Binder mutations on a trehalose-6-phosphate hydrolase surface

The binder covers a patch of trehalose-6-phosphate hydrolase from Gammaproteobacteria where strands, helices and loops present aromatic and aliphatic side chains, interspersed with arginines. The binder itself is a three-helix miniprotein of 74 residues. All complexes described here are modelled, so both structures and binding outcomes are predictions rather than measurements.

Target: MSPSVFYTYQKLIALRKQEAVLTWGDYQDLLPNSPVLWCYRREWKGQTLLVIANLSRETQPWQPGKMLGNWQLVMHNYEEASPQPCAMTLRPFEAVWWLQK

Starting binder: MSEEARRALRRLRRVLKRMAEYAALMYAFHLAEVVRKVFEGELDAEEVLREIERILEEYRSDFTEEQLRDILRN

Predicted complex (target, then binder):
């Protein structure tokens, strides 16, 4: 195993502690039984963070149910992503975050 | 990918999700990237799991004993 990979994990943990950018409240895994999707929420300074990730190399459907309120697209690893959390398909290894104020 | 490798990858996913929960870190993007690299042969899941155990020991003071036990739970 390349040493640079392990330095990456060590570095990320250390930098998180030093920069402490986000202290997140309640964590809730919204799809605990999915082998391919990771969907969770957290509270952040009175706001809600919603995260979805496709942990597989195949396109996966996601049906998030009723998503009340207006969400802001915060981060996405493909060039474009849905501005709101809604029923969609996720491309391989696609991850998206939304924030609701 | 062999069945052993698939089993190790499933465990790695669980461990990393638990670390994200307790370490307040954070990015499903990071987990997706690690999983992609395992699928592409750039990382070996068992070696990553062993290194995570070493890193958790180095940063033991950042977690409670219950959190460490839960992170590494099979």
């Amino acid at each position: 195993m390349s040493p640079s990979v392990f330095y990456t994990y060590q570095k990320l943990i250390a930098l998180r502690k030093q920069e402490a950018v986000l202290t997140w409240g309640d964590y809730q895994d919204l799809l605990p039984n999915s082998p391919v999707l990771w969907c969770y929420r957290r509270e952040w300074k009175g706001q809600t963070l919603l995260v979805i990730a496709n942990l597989s190399r195949e396109t996966q459907p996601w049906q998030p149910g009723k998503m009340l309120g207006n969400w802001q697209l915060v981060m996405h690893n493909y060039e474009e992503a849905s501005p709101q959390p809604c029923a969609m398909t996720l491309r391989p290894f696609e991850a998206v975050w939304w924030l609701q104020k | 990918m062999s069945e052993e490798a698939r089993r190790a990858l499933r465990r790695l996913r669980r461990v990393l999700k638990r670390m994200a929960e307790y370490a307040a870190l954070m990015y499903a993007f990071h987990l997706a990237e690690v999983v992609r690299k395992v699928f592409e042969g750039e990382l070996d899941a068992e070696e990553v799991l062993r290194e995570i155990e070493r890193i958790l020991e180095e940063y033991r003071s950042d977690f409670t004993e219950e959190q460490l036990r839960d992170i590494l739970r099979n």

Each mutant is made from, and compared with, the best design so far, called the parent. The starting binder is the first parent.

What does K17L/R36L do to the interface?

Result: Computed binding falls sharply, and the parent stays. Binder Lys17, in helix 1, lies against target Trp38, while binder Arg36, in helix 2, rests on target Phe93. The mutant cannot be placed reliably on the target, so its contacts are unknown, and neither leucine can be blamed alone.

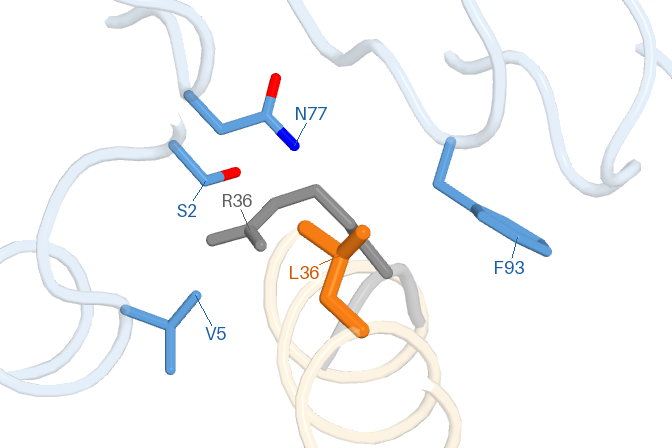
R36L near target Ser2, Val5, Asn77 and Phe93, with the old side chain gray, the new one orange and target residues blue. In every panel, a dashed line is a polar contact in that particular model; the description keeps to bonds found in a majority of the models.

What follows from shortening an acidic side chain in helix 2 with E33D?

Result: The mutant scores level with the parent and is set aside. Neither acid holds a steady contact with the target, which probably explains the indifference, although a few contacts change elsewhere.

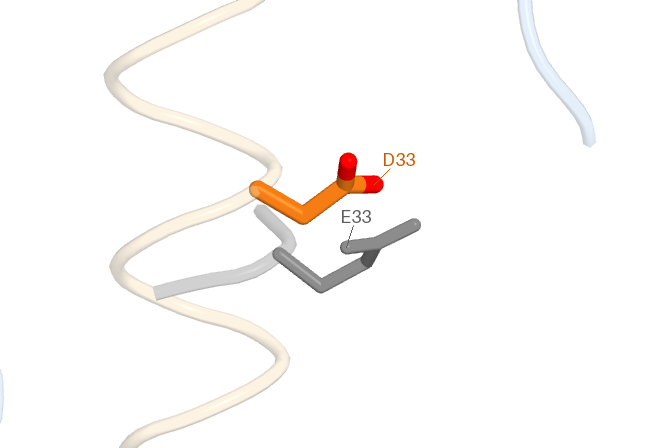
E33D, with no target residue close enough to draw.

How does F29T, also in helix 2, compare with the parent?

Result: The modelled interface improves, and this mutant becomes the parent. Binder Phe29 meets target Asn77, whereas threonine meets both Asn77 and Ala95. The smaller, branched side chain may fit more easily with the binder in this orientation.

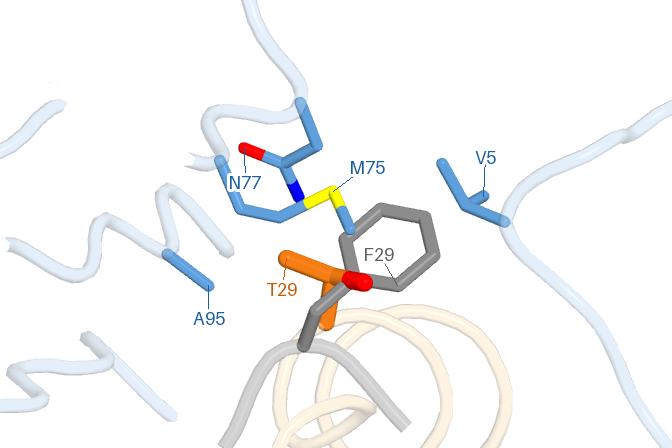
F29T beside target Val5, Met75, Asn77 and Ala95.

What happens when E21R reverses a charge in helix 1?

Result: Computed binding goes down, so the glutamate stays. Both residues lean on target Tyr27 and form a backbone hydrogen bond to target Arg42. No lost contact explains the decline, but a positive charge may be unwelcome near that arginine.

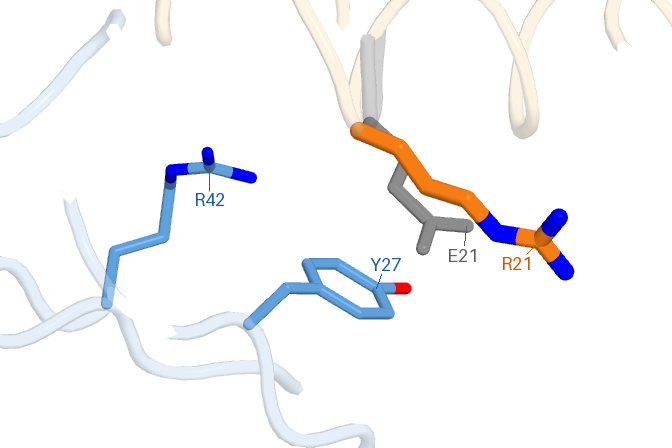
E21R with target Tyr27 and Arg42.

What is the effect of A23S, in the loop after helix 1?

Result: Computed binding is essentially unchanged, as is the parent. Alanine and serine both merely graze target Arg16, so the added hydroxyl appears to find no useful partner.

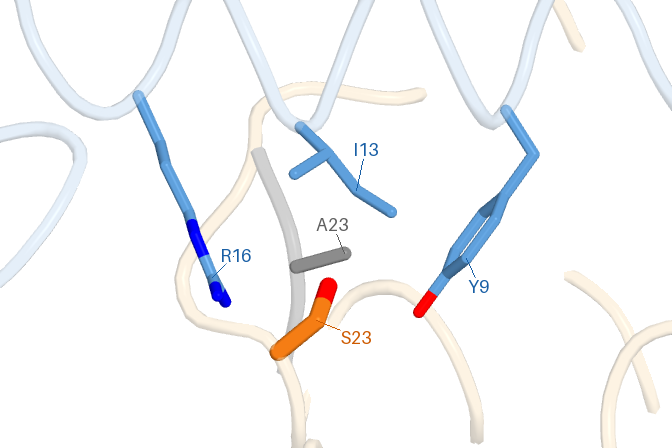
A23S near target Tyr9, Ile13 and Arg16.

How does I55L, in helix 3, fare?

Result: It scores about the same and is not kept. Binder Ile55 sits against target Tyr9 and Gln10, while leucine makes no lasting contact. This packing therefore seems to contribute little.

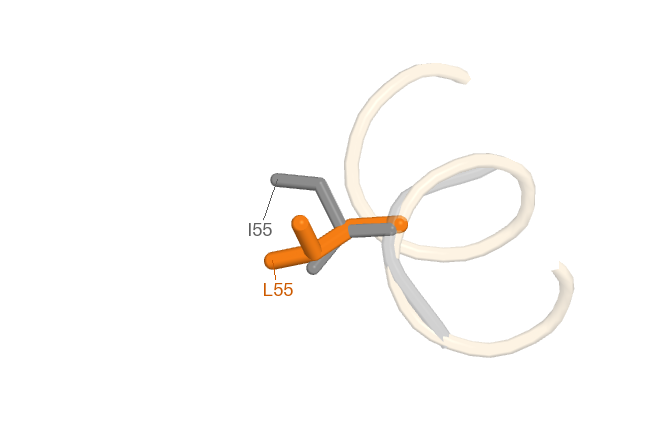
I55L with the old binder overlaid on the new pose and no target residue near enough to draw.

What does removing a side chain with R36G do?

Result: The modelled interface deteriorates, and the arginine is retained. Binder Arg36 lies on the ring of target Phe93, which glycine hardly reaches. Lost packing is a plausible cause, and glycine's flexibility may also weaken helix 2.

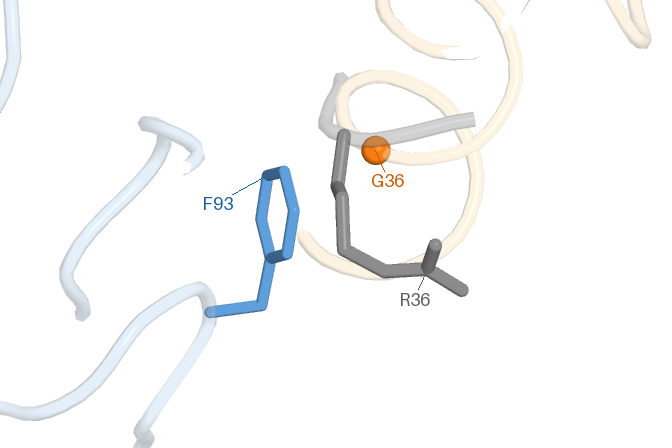
R36G and target Phe93, with the old binder overlaid on the new pose.

What comes of placing two isoleucines in helix 2 with L31I/V34I?

Result: Computed binding goes up, and both mutations pass into the new parent. Binder position 31 keeps its contact with target Trp38 but loses target Leu55. Binder position 34, previously without a steady partner, now reaches target Val5. That added hydrophobic contact could account for the gain, though the mutations are not tested separately.

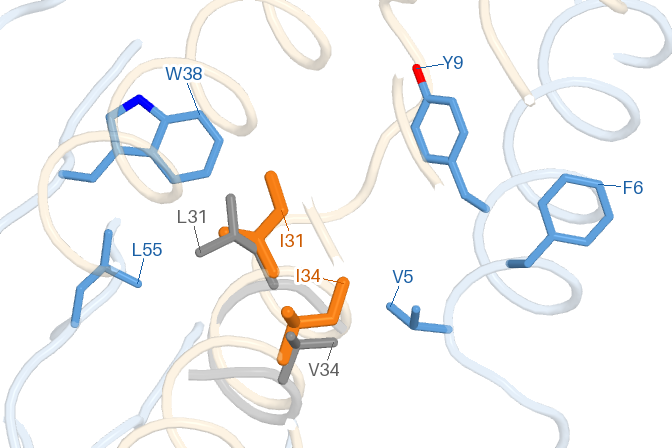
L31I/V34I among target Val5, Phe6, Tyr9, Trp38 and Leu55.

How does the design respond to L25G/I31L?

Result: The mutant scores far above the parent and replaces it. In the binder's loop, Leu25 rests on target Leu22, whereas glycine lightly brushes target Leu12, Tyr40 and Trp97. The restored binder Leu31 again touches both Trp38 and Leu55 of the target.

The whole binder also shifts. Its Ala20, Tyr27 and Glu58 gain contacts with target Tyr27, Trp38 and Tyr9, respectively, while other contacts disappear, including that between binder Thr29 and target Asn77. A smaller, more flexible loop residue may let the helices settle differently, but the credit belongs to the pair.

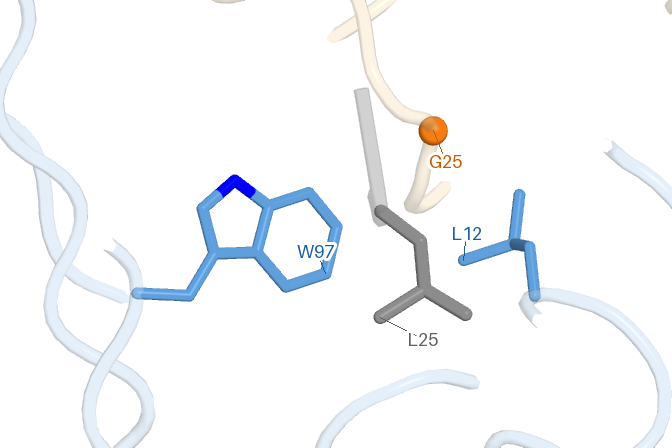
L25G near target Leu12 and Trp97, with the old binder overlaid on the new pose.

What does T29F, which returns phenylalanine to helix 2, do in this parent?

Result: Computed binding rises, making this mutant the parent. Binder Thr29 only skims target Val5, Ala95 and Trp97, but phenylalanine nestles against target Met75, His76, Asn77, Ala95, Val96 and Trp97. The earlier preference for threonine is reversed, probably because the shifted binder now directs the ring into this largely hydrophobic pocket. A side chain's value can depend on how the backbone presents it.

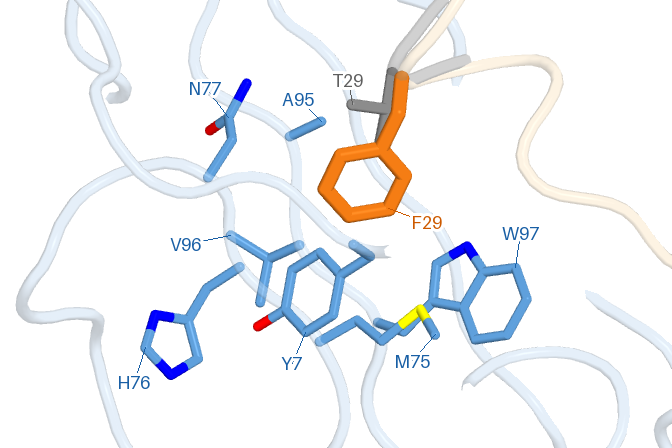
T29F among target Tyr7, Met75, His76, Asn77, Ala95, Val96 and Trp97.

How does the loop mutation M26V compare?

Result: The modelled interface is neither better nor worse, and methionine stays. Binder Met26 contacts target Tyr7 and Met75, while valine contacts target Thr8, Met75 and Trp97. One set of packing contacts apparently substitutes for the other.

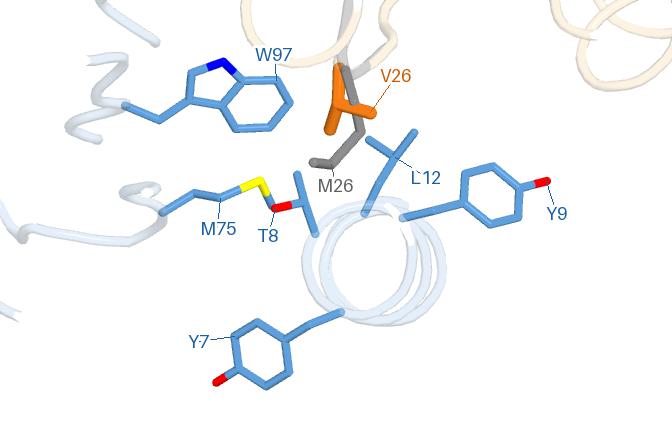
M26V near target Tyr7, Thr8, Met75 and Trp97.

What is the outcome of A23E/R36L?

Result: Computed binding holds steady, and neither mutation is kept. Binder Ala23 scarcely reaches target Arg42, whereas glutamate forms a salt bridge with target Arg16. Leucine at binder position 36 preserves the contact with target Phe93 and adds target Pro3. It may supply the packing that glycine cannot, although a gain at one position could mask a loss at the other.

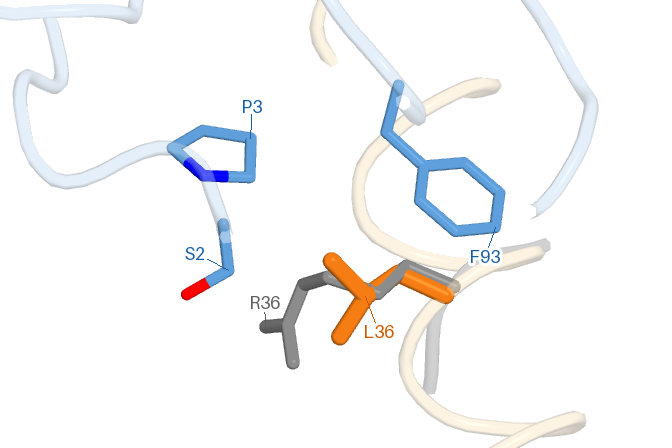
R36L beside target Ser2, Pro3 and Phe93.

What happens when Y22F/F29Y removes one hydroxyl and adds another?

Result: The modelled interface deteriorates greatly, and the parent stands. Binder position 22, in helix 1, trades a glancing contact with target Arg42 for one with target Arg16. At binder position 29, tyrosine keeps only target Met75 and Trp97. The binder shifts, losing a backbone hydrogen bond to target Arg16 and helix 3 contacts with target Tyr9. The pocket may have no room for the hydroxyl, but Y22F could also contribute.

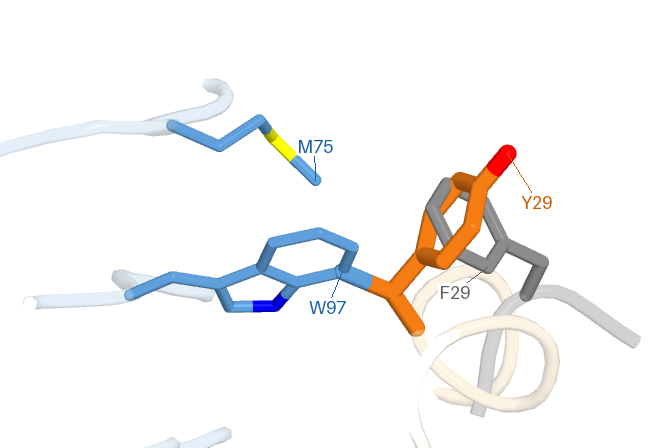
F29Y by target Met75 and Trp97, with the old binder overlaid on the new pose.

Where does F29D/R36Y rank?

Result: It scores far below the parent and is discarded. The parent's Phe29 fills its pocket and its Arg36 covers target Phe93, but the mutant has no dependable placement from which to read contacts. Burying aspartate among hydrophobic residues should be costly, though its effect cannot be separated from the tyrosine's.

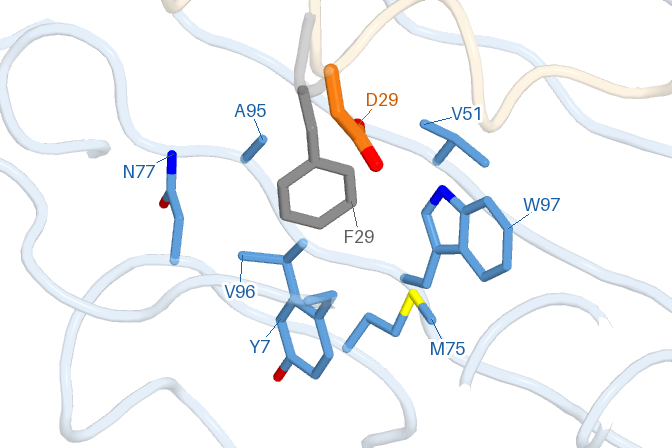
F29D overlaid on the earlier design's pose, near target Met75, Asn77, Ala95, Val96 and Trp97.

What does trimming a ring from helix 3 with Y59A do?

Result: Computed binding hardly moves, and the parent is unchanged. Binder Tyr59 lies against target Tyr9 and Leu12, while alanine has no steady partner. As at binder position 55, a visible contact seems dispensable.

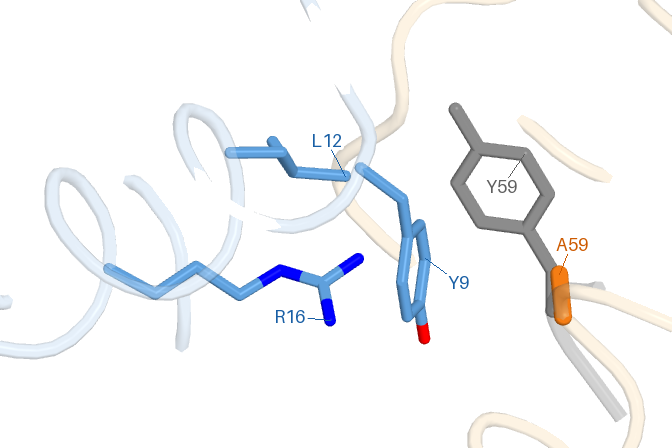
Y59A near target Tyr9, Leu12 and Arg16.

How do the larger helix 2 side chains of L31F/A32T fare?

Result: The mutant roughly ties with the parent and is not carried forward. Binder position 31 still touches target Trp38 and Leu55, and binder position 32 still touches target Phe93. The surface seems to accommodate the extra bulk without rewarding it, despite some new contacts elsewhere.

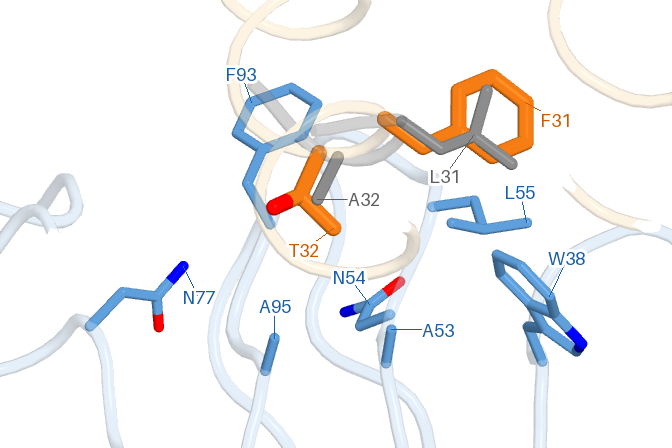
L31F/A32T among target Trp38, Ala53, Leu55 and Phe93.

What is the effect of R13Y, in helix 1?

Result: The modelled interface is comparable, so the arginine remains. Binder Arg13 hydrogen-bonds to the backbone of target Pro35, whereas tyrosine rests against target Trp38 and Leu55. The new packing may offset the lost hydrogen bond.

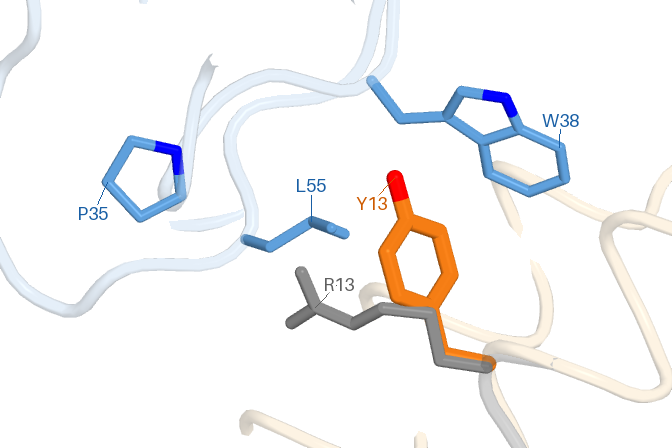
R13Y with target Pro35, Trp38 and Leu55.

The best design overall is the parent produced by T29F. Because binder positions 29 and 31 return to their original residues, it differs from the start only by L25G/V34I. Its computed binding is far above the start's, and its interface is predicted with confidence.

Final binder: MSEEARRALRRLRRVLKRMAEYAAGMYAFHLAEIVRKVFEGELDAEEVLREIERILEEYRSDFTEEQLRDILRN

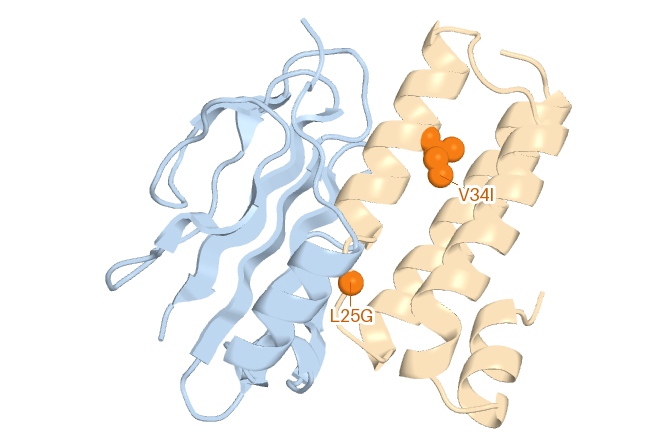
The final complex, with the target pale blue, the binder pale orange and the L25G/V34I changes as orange spheres.

What does this target want from a binder? The predictions favor a largely hydrophobic face on helix 2. Binder Tyr27, Ala28 and Leu31 cover target Trp38, helped by Lys17 and Ala20 from helix 1, while binder Ala32, Val35, Arg36 and Phe39 surround target Phe93. The favored combination has glycine at binder position 25, leucine at 31 and isoleucine at 34. In that setting, phenylalanine at 29 suits the pocket by target Met75 and Trp97. Binder position 36 appears to need a side chain long enough to lie on target Phe93.

Binder positions 13, 23, 26, 33, 55 and 59 tolerate the substitutions tried. The predictions argue against arginine at 21 and glycine at 36 and, less certainly because the evidence comes from paired mutations, against leucine at 17 and tyrosine or aspartate at 29.